A minibinder against ribosomal protein bS18-alanine N-acetyltransferase

The target was the [ribosomal protein bS18]-alanine N-acetyltransferase of a gammaproteobacterium, an enzyme that acetylates the amino terminus of a ribosomal protein. Its site comprised a strand at the start of the chain, a helix beside it and a few neighbouring residues.

Target sequence: MNIRLSSLDDISAIIAIEQATNETPWTKEQFISSMEAGHYSNVMELKKSVIGFSIFSLIVPEAHLLNIALLHEHQGKGLGRNLLEHTAFQSKTLGAKILFLEVRVSNKKAIRLYESMGFVKDAIRANYYSGKLKEDALLMSLKL

Starting binder sequence: SIDEAIEALREQQGLPEDTDDPDYYYMFMLYDPDDPDRAYLLVRRMRDEDGNIVYLIAYLDEDFNIREVRVEN

Computed backbone of the complex, before any changes:
Amino acid sequence: MNIRLSSLDDISAIIAIEQATNETPWTKEQFISSMEAGHYSNVMELKKSVIGFSIFSLIVPEAHLLNIALLHEHQGKGLGRNLLEHTAFQSKTLGAKILFLEVRVSNKKAIRLYESMGFVKDAIRANYYSGKLKEDALLMSLKL
Amino acid sequence: SIDEAIEALREQQGLPEDTDDPDYYYMFMLYDPDDPDRAYLLVRRMRDEDGNIVYLIAYLDEDFNIREVRVEN
Repeated sequence: MNIRLSSLDDISAIIAIEQATNETPWTKEQFISSMEAGHYSNVMELKKSVIGFSIFSLIVPEAHLLNIALLHEHQGKGLGRNLLEHTAFQSKTLGAKILFLEVRVSNKKAIRLYESMGFVKDAIRANYYSGKLKEDALLMSLKL
Repeated sequence: SIDEAIEALREQQGLPEDTDDPDYYYMFMLYDPDDPDRAYLLVRRMRDEDGNIVYLIAYLDEDFNIREVRVEN
């Protein structure tokens, strides 16, 4: 199993994972815009199959996790932690001192994962998520 | 290729073949795109003999050849 920089050849797999896992999935145009903005896109491979991805932005000294997903059949096995570890490691190597993310306040599983990695709760953004129901976002950060 | 770099590191360091164990995996990342001798990192997460998580860090040149390897805790 490895985690590597994505390429244009990975876009179809990334979109499929996003559509299978996110209530309000990014569009293909949003993925392309992210790449054009210079965000870092990465994939997790298991036996040559792309099973997850992450996207983060970097404006030194800050990194922001913009999107992260793992196919459902590969969840609950510590692989989400591994994907986040790559984000933290890559962003620190490039000069980041802090890594930010936003998460739905209802997503207790993700929040527990983030806290187990040392993320702390910073703030709540009212009505940040606008899917089927509006929902608050929890802002979290990890010192690198 | 990244796969060739992983195999070279495994052979050089006497590491086992890949497993599904989440404690053991490879990370490939940018290091310094302006340095052709140290363009990338290849990092293996593993456990030492005491069971502690450690990172085997390989510095790769722009052709993915291993230039240096070190261990971090």

The 73-residue binder paired its first strand with the target segment from M1 to L5, while its sheet lay against the target helix bearing N82, E85, H86, F89, Q90 and T93. All structures were computed, and the binding outcomes came from scoring their interfaces rather than from measurement. Each candidate was made by mutating the baseline, the best binder up to that point, and was compared with it.

The first candidate carried Y25Q/Y26S in the first strand. Y25 had packed against target M1, I3 and N82 and hydrogen-bonded to E85, while the backbone of Y26 had paired with M1 and I3. Predicted binding was greatly reduced. No reliable complex emerged, perhaps because two smaller polar residues could not replace the rings that supported this end of the strand.

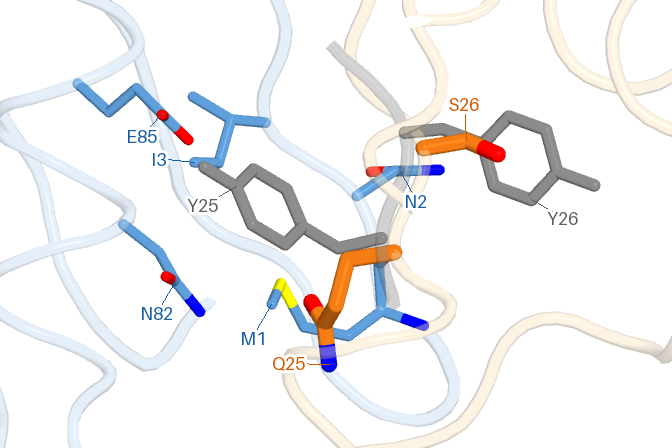
Y25Q/Y26S is laid onto the earlier design's pose near target M1, N2, I3, N82 and E85, with old side chains gray, new ones orange and target residues blue. Dashes in these pictures mark polar contacts in a single prediction; some don't hold up in repeat predictions, and the text doesn't count them.

R70E reversed a charge in the fourth strand, at a position that had no persistent contact with the target. The candidate came out ahead in the prediction and became the baseline. E70 made no lasting contact either, and the only new feature, binder D3 approaching the like-charged target E45, did not explain the gain. An indirect effect on the binder's fold or overall charge was possible.

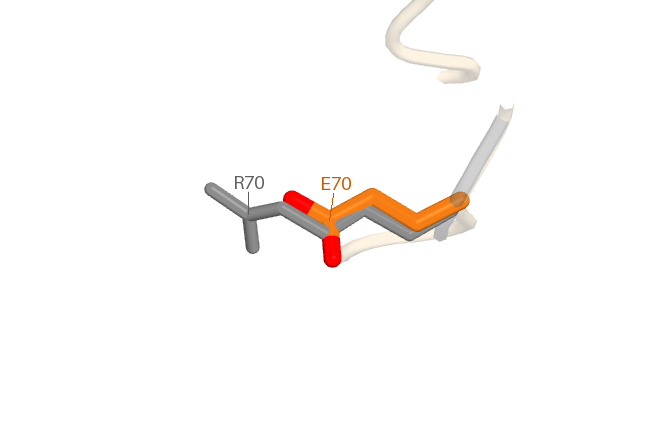
R70E is shown, with no target residue near enough to be drawn.

Y25K/L30H altered both ends of the pairing strand. Y25 had spanned the target's strand and helix, and L30 had rested on target L5 and Y40, with a backbone hydrogen bond to Q90. By the score, this candidate was far inferior. Its placement on the target was uncertain. Both mutations put more polar side chains into packed positions, and either could have been responsible.

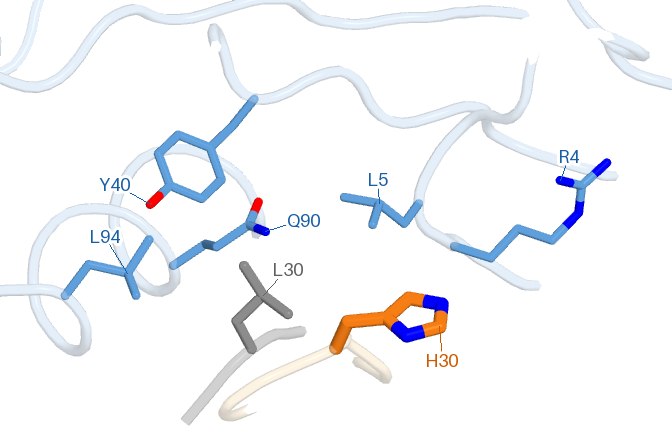
L30H is shown near target R4, L5, Y40, Q90 and L94.

F28Q/Y55L removed two aromatic rings. F28, in the middle of the first strand, had packed on target R4 and L5, and its backbone had bonded to I3 and H86. Y55, in the third strand, had lain against target E85 and F89 and hydrogen-bonded to E85. Predicted binding was essentially unchanged, and the baseline was kept. Q28 preserved the old contacts and added a hydrogen bond to the L5 backbone, whereas L55 touched only F89. Binder L30 and Y40 gained packing on target L94 and L5, respectively, and binder I2 left R4. Gains and losses may have cancelled.

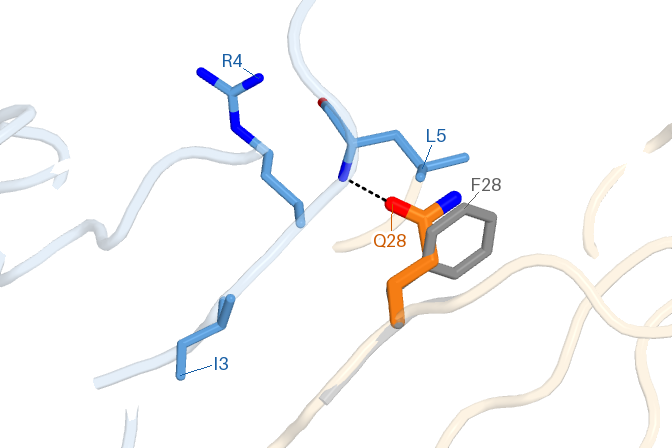
F28Q is shown beside target I3, R4 and L5.

In I2E/T19S, the first mutation replaced a helix residue that had packed on target R4, and the second a loop residue with no regular target contact. Predicted affinity increased, and both were carried forward. E2 still lay against R4, and S19 stayed clear of the target. Binder Y40 now reached target L5, while F28 ceased to touch it. A glutamate plausibly suited the positive arginine, although no salt bridge appeared and the two mutations were not tested apart.

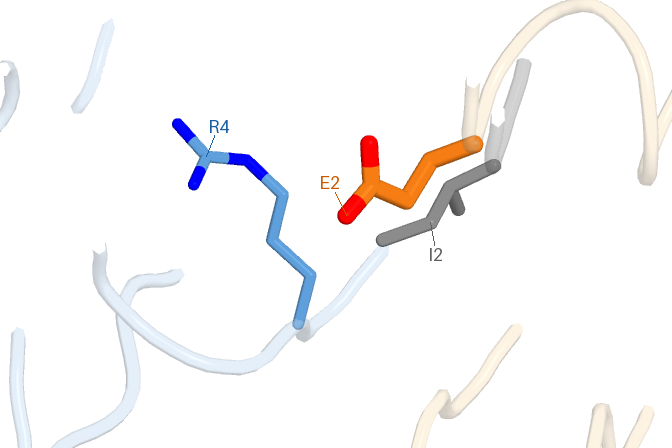
I2E is shown beside target R4.

Y31Q changed the loop residue just beyond the first strand, whose ring had rested on target T93. This candidate came out behind in the prediction. Q31 only grazed T93 and L94, and binder Y40 lost its contact with target L5. The ring may have helped to organize this edge of the interface.

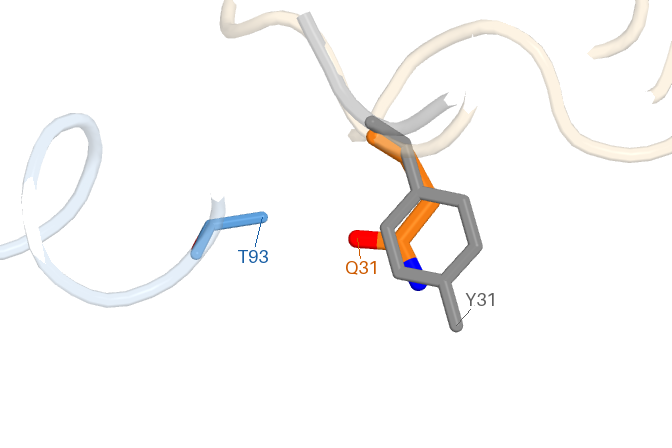
Y31Q is shown beside target T93.

The next candidate was P22G/M29F. The backbone of loop residue P22 had hydrogen-bonded to target N82, and M29 in the first strand had packed on F89 and Q90. Predicted affinity decreased sharply. G22 lost the bond, and F29 added a contact with H86. Binder Y25 gained a hydrogen bond to N82 but left I3, while binder M27 and V43 both lost F89. The rigid ring may have displaced its neighbours from the helix, or glycine may have loosened the loop.

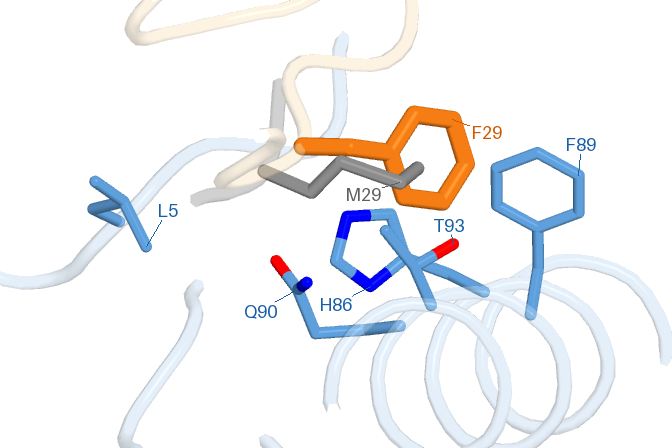
M29F is shown among target L5, H86, F89, Q90 and T93.

D3S/F28N paired a mutation in the first helix with one in the first strand. D3 had formed a salt bridge with target K48 while lying near E45, and F28 had covered R4 and made backbone bonds to I3 and H86. The candidate was inferior by the score. S3 made no lasting contact, whereas N28 kept the earlier contacts and added a hydrogen bond to target N2. Binder Y40 parted from target L5. The new bond apparently did not compensate for giving up both the salt bridge and the ring.

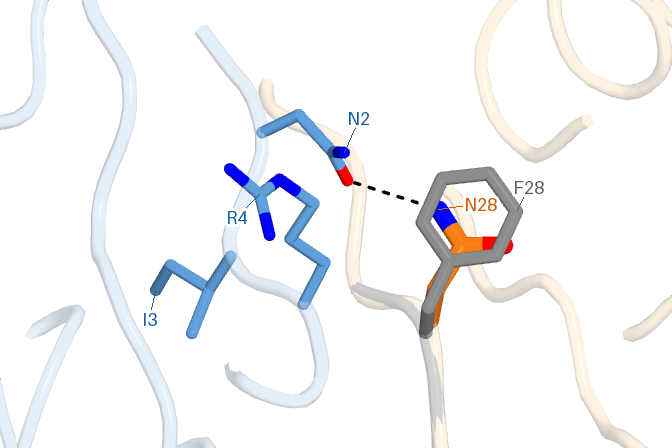
F28N is shown near target N2, I3 and R4.

F28L/Y31D replaced the rings that had packed on target R4 and T93, respectively. Predicted binding was much reduced. L28 kept its backbone bonds but no longer packed on R4. D31 still touched T93, now joined by binder L41. Leucine probably fitted the arginine less well, and the new negative charge may also have carried a cost.

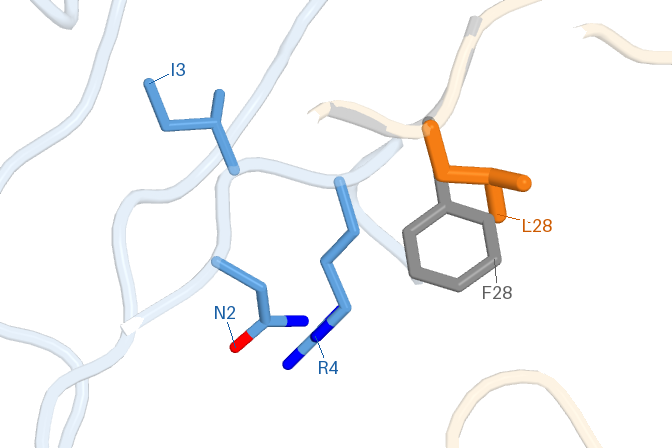
F28L is shown near target N2, I3 and R4.

D3Q/Y55H changed the salt-bridge partner of target K48 and the tyrosine that had bonded to E85 and packed on E85 and F89. Predicted affinity decreased. Q3 had no stable contact, H55 kept the hydrogen bond but packed only on F89, and binder Y40 lost target L5. Since a candidate with leucine at 55 had held level, the lost salt bridge was a reasonable suspect, though it was not isolated.

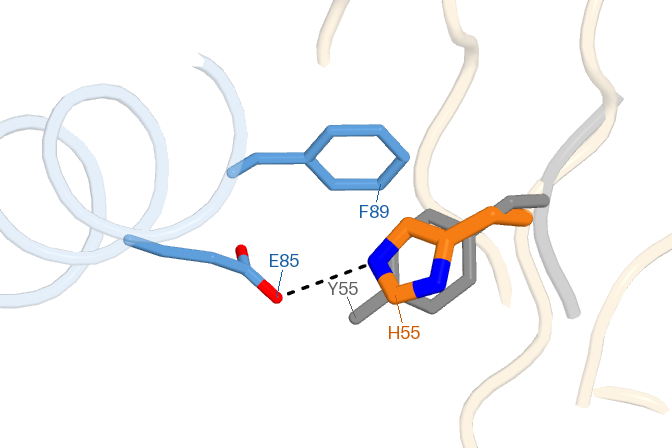
Y55H is shown beside target E85 and F89.

F28M was a single mutation of the residue that had lain on target R4 and bonded through its backbone to I3 and H86. It came out far behind in the prediction. M28 retained all these contacts, so they did not account for the result. Together with the earlier variants, it suggested that hydrophobicity alone was insufficient here.

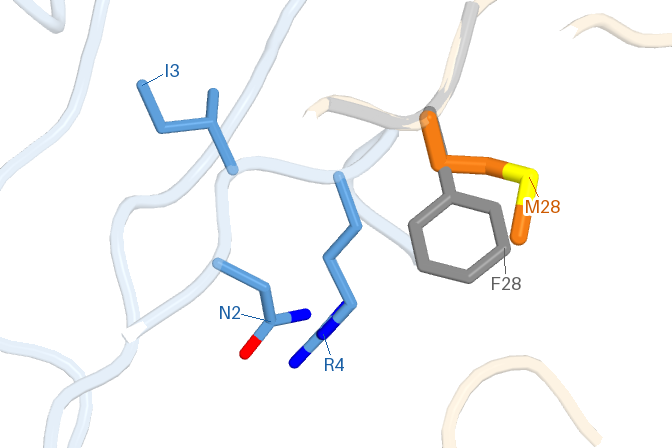
F28M is shown near target N2, I3 and R4.

I6L/Y26F made two conservative mutations. I6 in the first helix and Y26 in the first strand had both packed on target N2, and Y26 had paired with the backbone of M1 and I3. The score placed this candidate as far inferior. The pairing survived, but neither new side chain packed on N2. Binder D18 and S19 bonded to the M1 backbone and D20 met target L46, while binder Y40 and V43 lost L5 and F89. Small changes in shape and polarity around N2 seemed to have rearranged the interface.

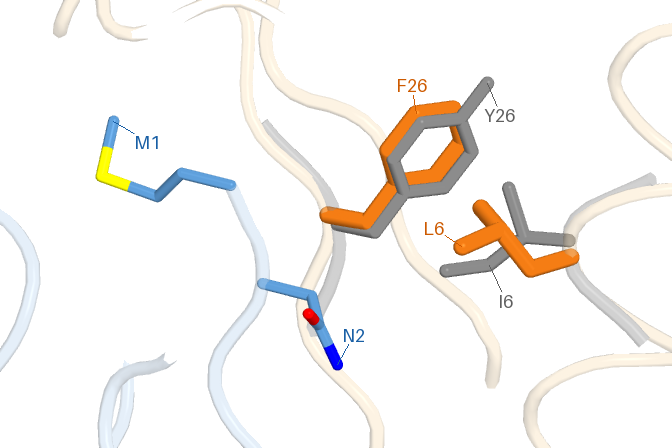
I6L/Y26F is shown near target M1 and N2.

M29F/L30P changed adjacent strand residues. M29 had packed on target F89 and Q90, and L30 on target L5 and Y40, with a backbone bond to Q90. Predicted binding was reduced. F29 extended to T93, but P30 kept only L5. Binder I6 lost N2, and F28 lost both R4 and its bond to H86. Proline, which lacks a backbone NH and fits strands poorly, may have distorted the segment, although F29 could have contributed.

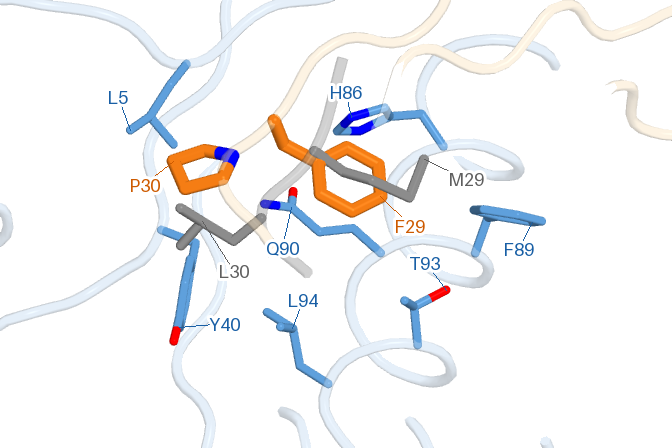
M29F/L30P is shown with target L5, Y40, H86, F89, Q90, T93 and L94.

Y26M/M27L altered the pairing strand where Y26 had bonded to target M1 and I3 and packed on N2, and M27 had lain on H86 and F89. The candidate fell far behind in the prediction. No dependable binding arrangement was obtained. Loss of the ring, or a branched leucine fitting poorly against the helix, could have been the cause.

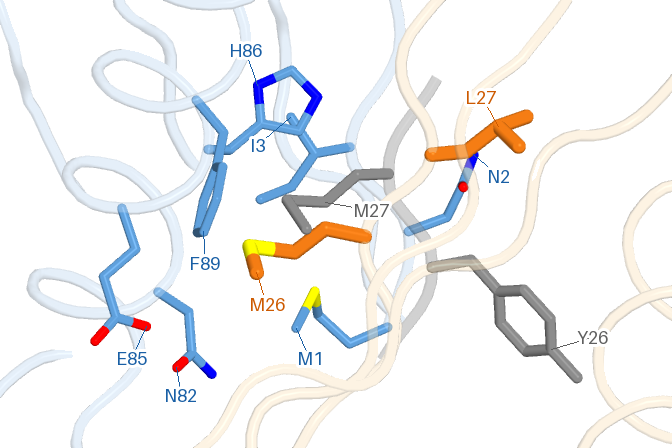
Y26M/M27L is shown with target M1, N2, I3, N82, E85, H86 and F89.

F28Y added a hydroxyl to the ring that had packed on target R4, above the backbone bonds to I3 and H86. Predicted affinity decreased. Y28 held the same contacts, but binder E2 lost R4 and binder Y40 lost L5. The hydroxyl found no target partner and may have nudged neighbouring side chains aside.

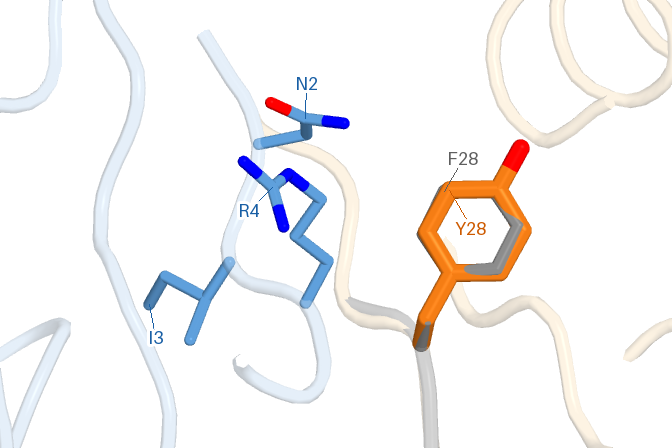
F28Y is shown near target N2, I3 and R4.

Y25K, on its own, replaced the tyrosine that had packed on target M1, I3 and N82 and bonded to E85. Predicted binding was severely reduced. The model could not place the binder with confidence, showing that this mutation needed no help from L30H to disrupt the complex. Lysine might in principle have paired with E85, but it probably could not fill the space between strand and helix as the ring had.

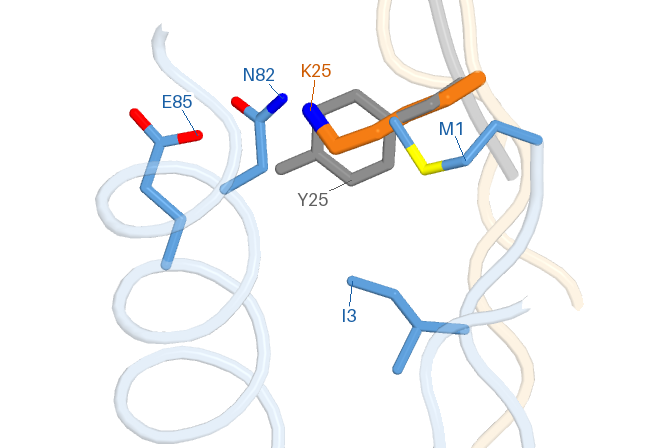
Y25K is shown among target M1, I3, N82 and E85.

L30Y/A39P combined a strand mutation with a loop mutation. L30 had packed on target L5 and Y40 and bonded through its backbone to Q90, while A39 had made no sustained contact. The candidate was superior by the score and became the baseline. Y30 kept all three contacts, P39 stayed off the target, and binder M27 and Y31 lost F89 and T93, respectively. The larger ring may have covered the hydrophobic patch better, or proline may have stiffened the loop, but the contacts did not settle the question.

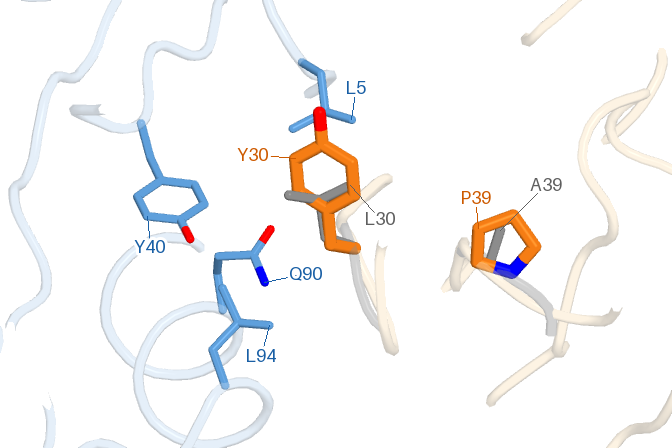
L30Y/A39P is shown with target L5, Y40, Q90 and L94.

P22G/F28P replaced the loop proline that had bonded to target N82 and the phenylalanine that had packed on R4 and bonded to I3 and H86. Predicted affinity decreased steeply. No trustworthy complex was found. Proline probably interrupted the backbone pairing, and G22, present in an earlier unfavorable candidate, may have added to the loss.

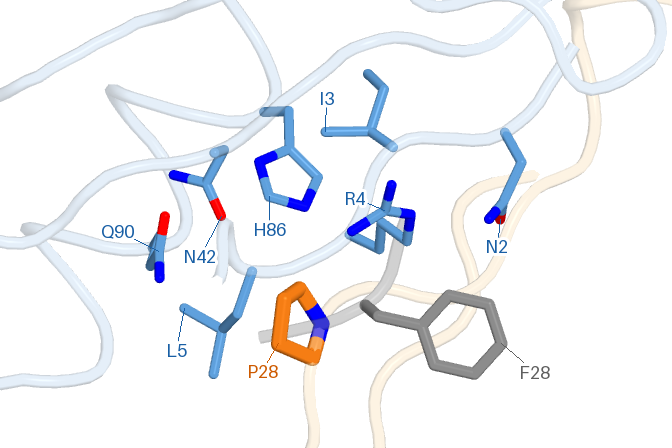
F28P is shown with target N2, I3, R4, L5, N42, H86 and Q90.

The best design carried I2E/T19S/L30Y/A39P/R70E. It was far superior to the starting binder by the score, and its interface was predicted with confidence.

Final binder sequence: SEDEAIEALREQQGLPEDSDDPDYYYMFMYYDPDDPDRPYLLVRRMRDEDGNIVYLIAYLDEDFNIREVEVEN

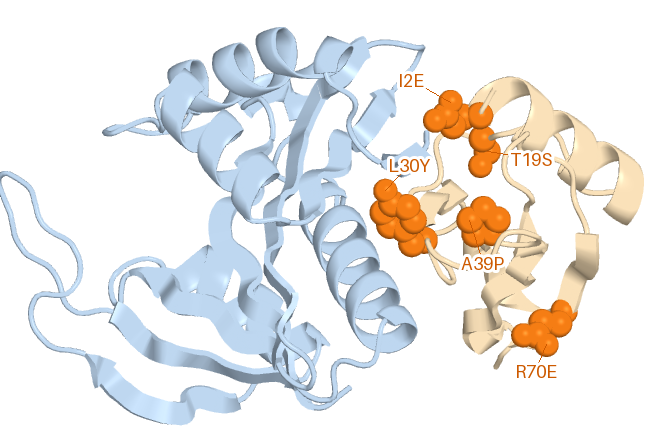
The final complex shows the target in pale blue, the binder in pale orange and the side chains that differ from the start as orange spheres.

The predictions favored a binder whose strand from 25 to 30 stayed intact, pairing with target M1 and I3 and making backbone bonds to H86 and Q90. The clearest side-chain preference was tyrosine at 25, packed between strand and helix and bonded to target E85. Phenylalanine at 28, against target R4, outperformed methionine and tyrosine, and only glutamine, alongside Y55L, held level. A large hydrophobic or aromatic residue at 30 suited target L5 and Y40, and tyrosine at 31 was preferred to glutamine. Evidence from paired mutations also favored keeping I6 and Y26 at target N2, P22 at N82, and flexible methionines at 27 and 29 against the helix.

Around this core, the favored design placed acidic residues at 2 and 3, near target R4 and K48, and at 70, away from the interface. It retained binder R45 and Y55 opposite target E85, and V43 against F89, although R45 and V43 were never varied. The predictions disfavored lysine at 25 and candidates with proline in the pairing strand, glycine at 22, phenylalanine at 29 or no charge at 3.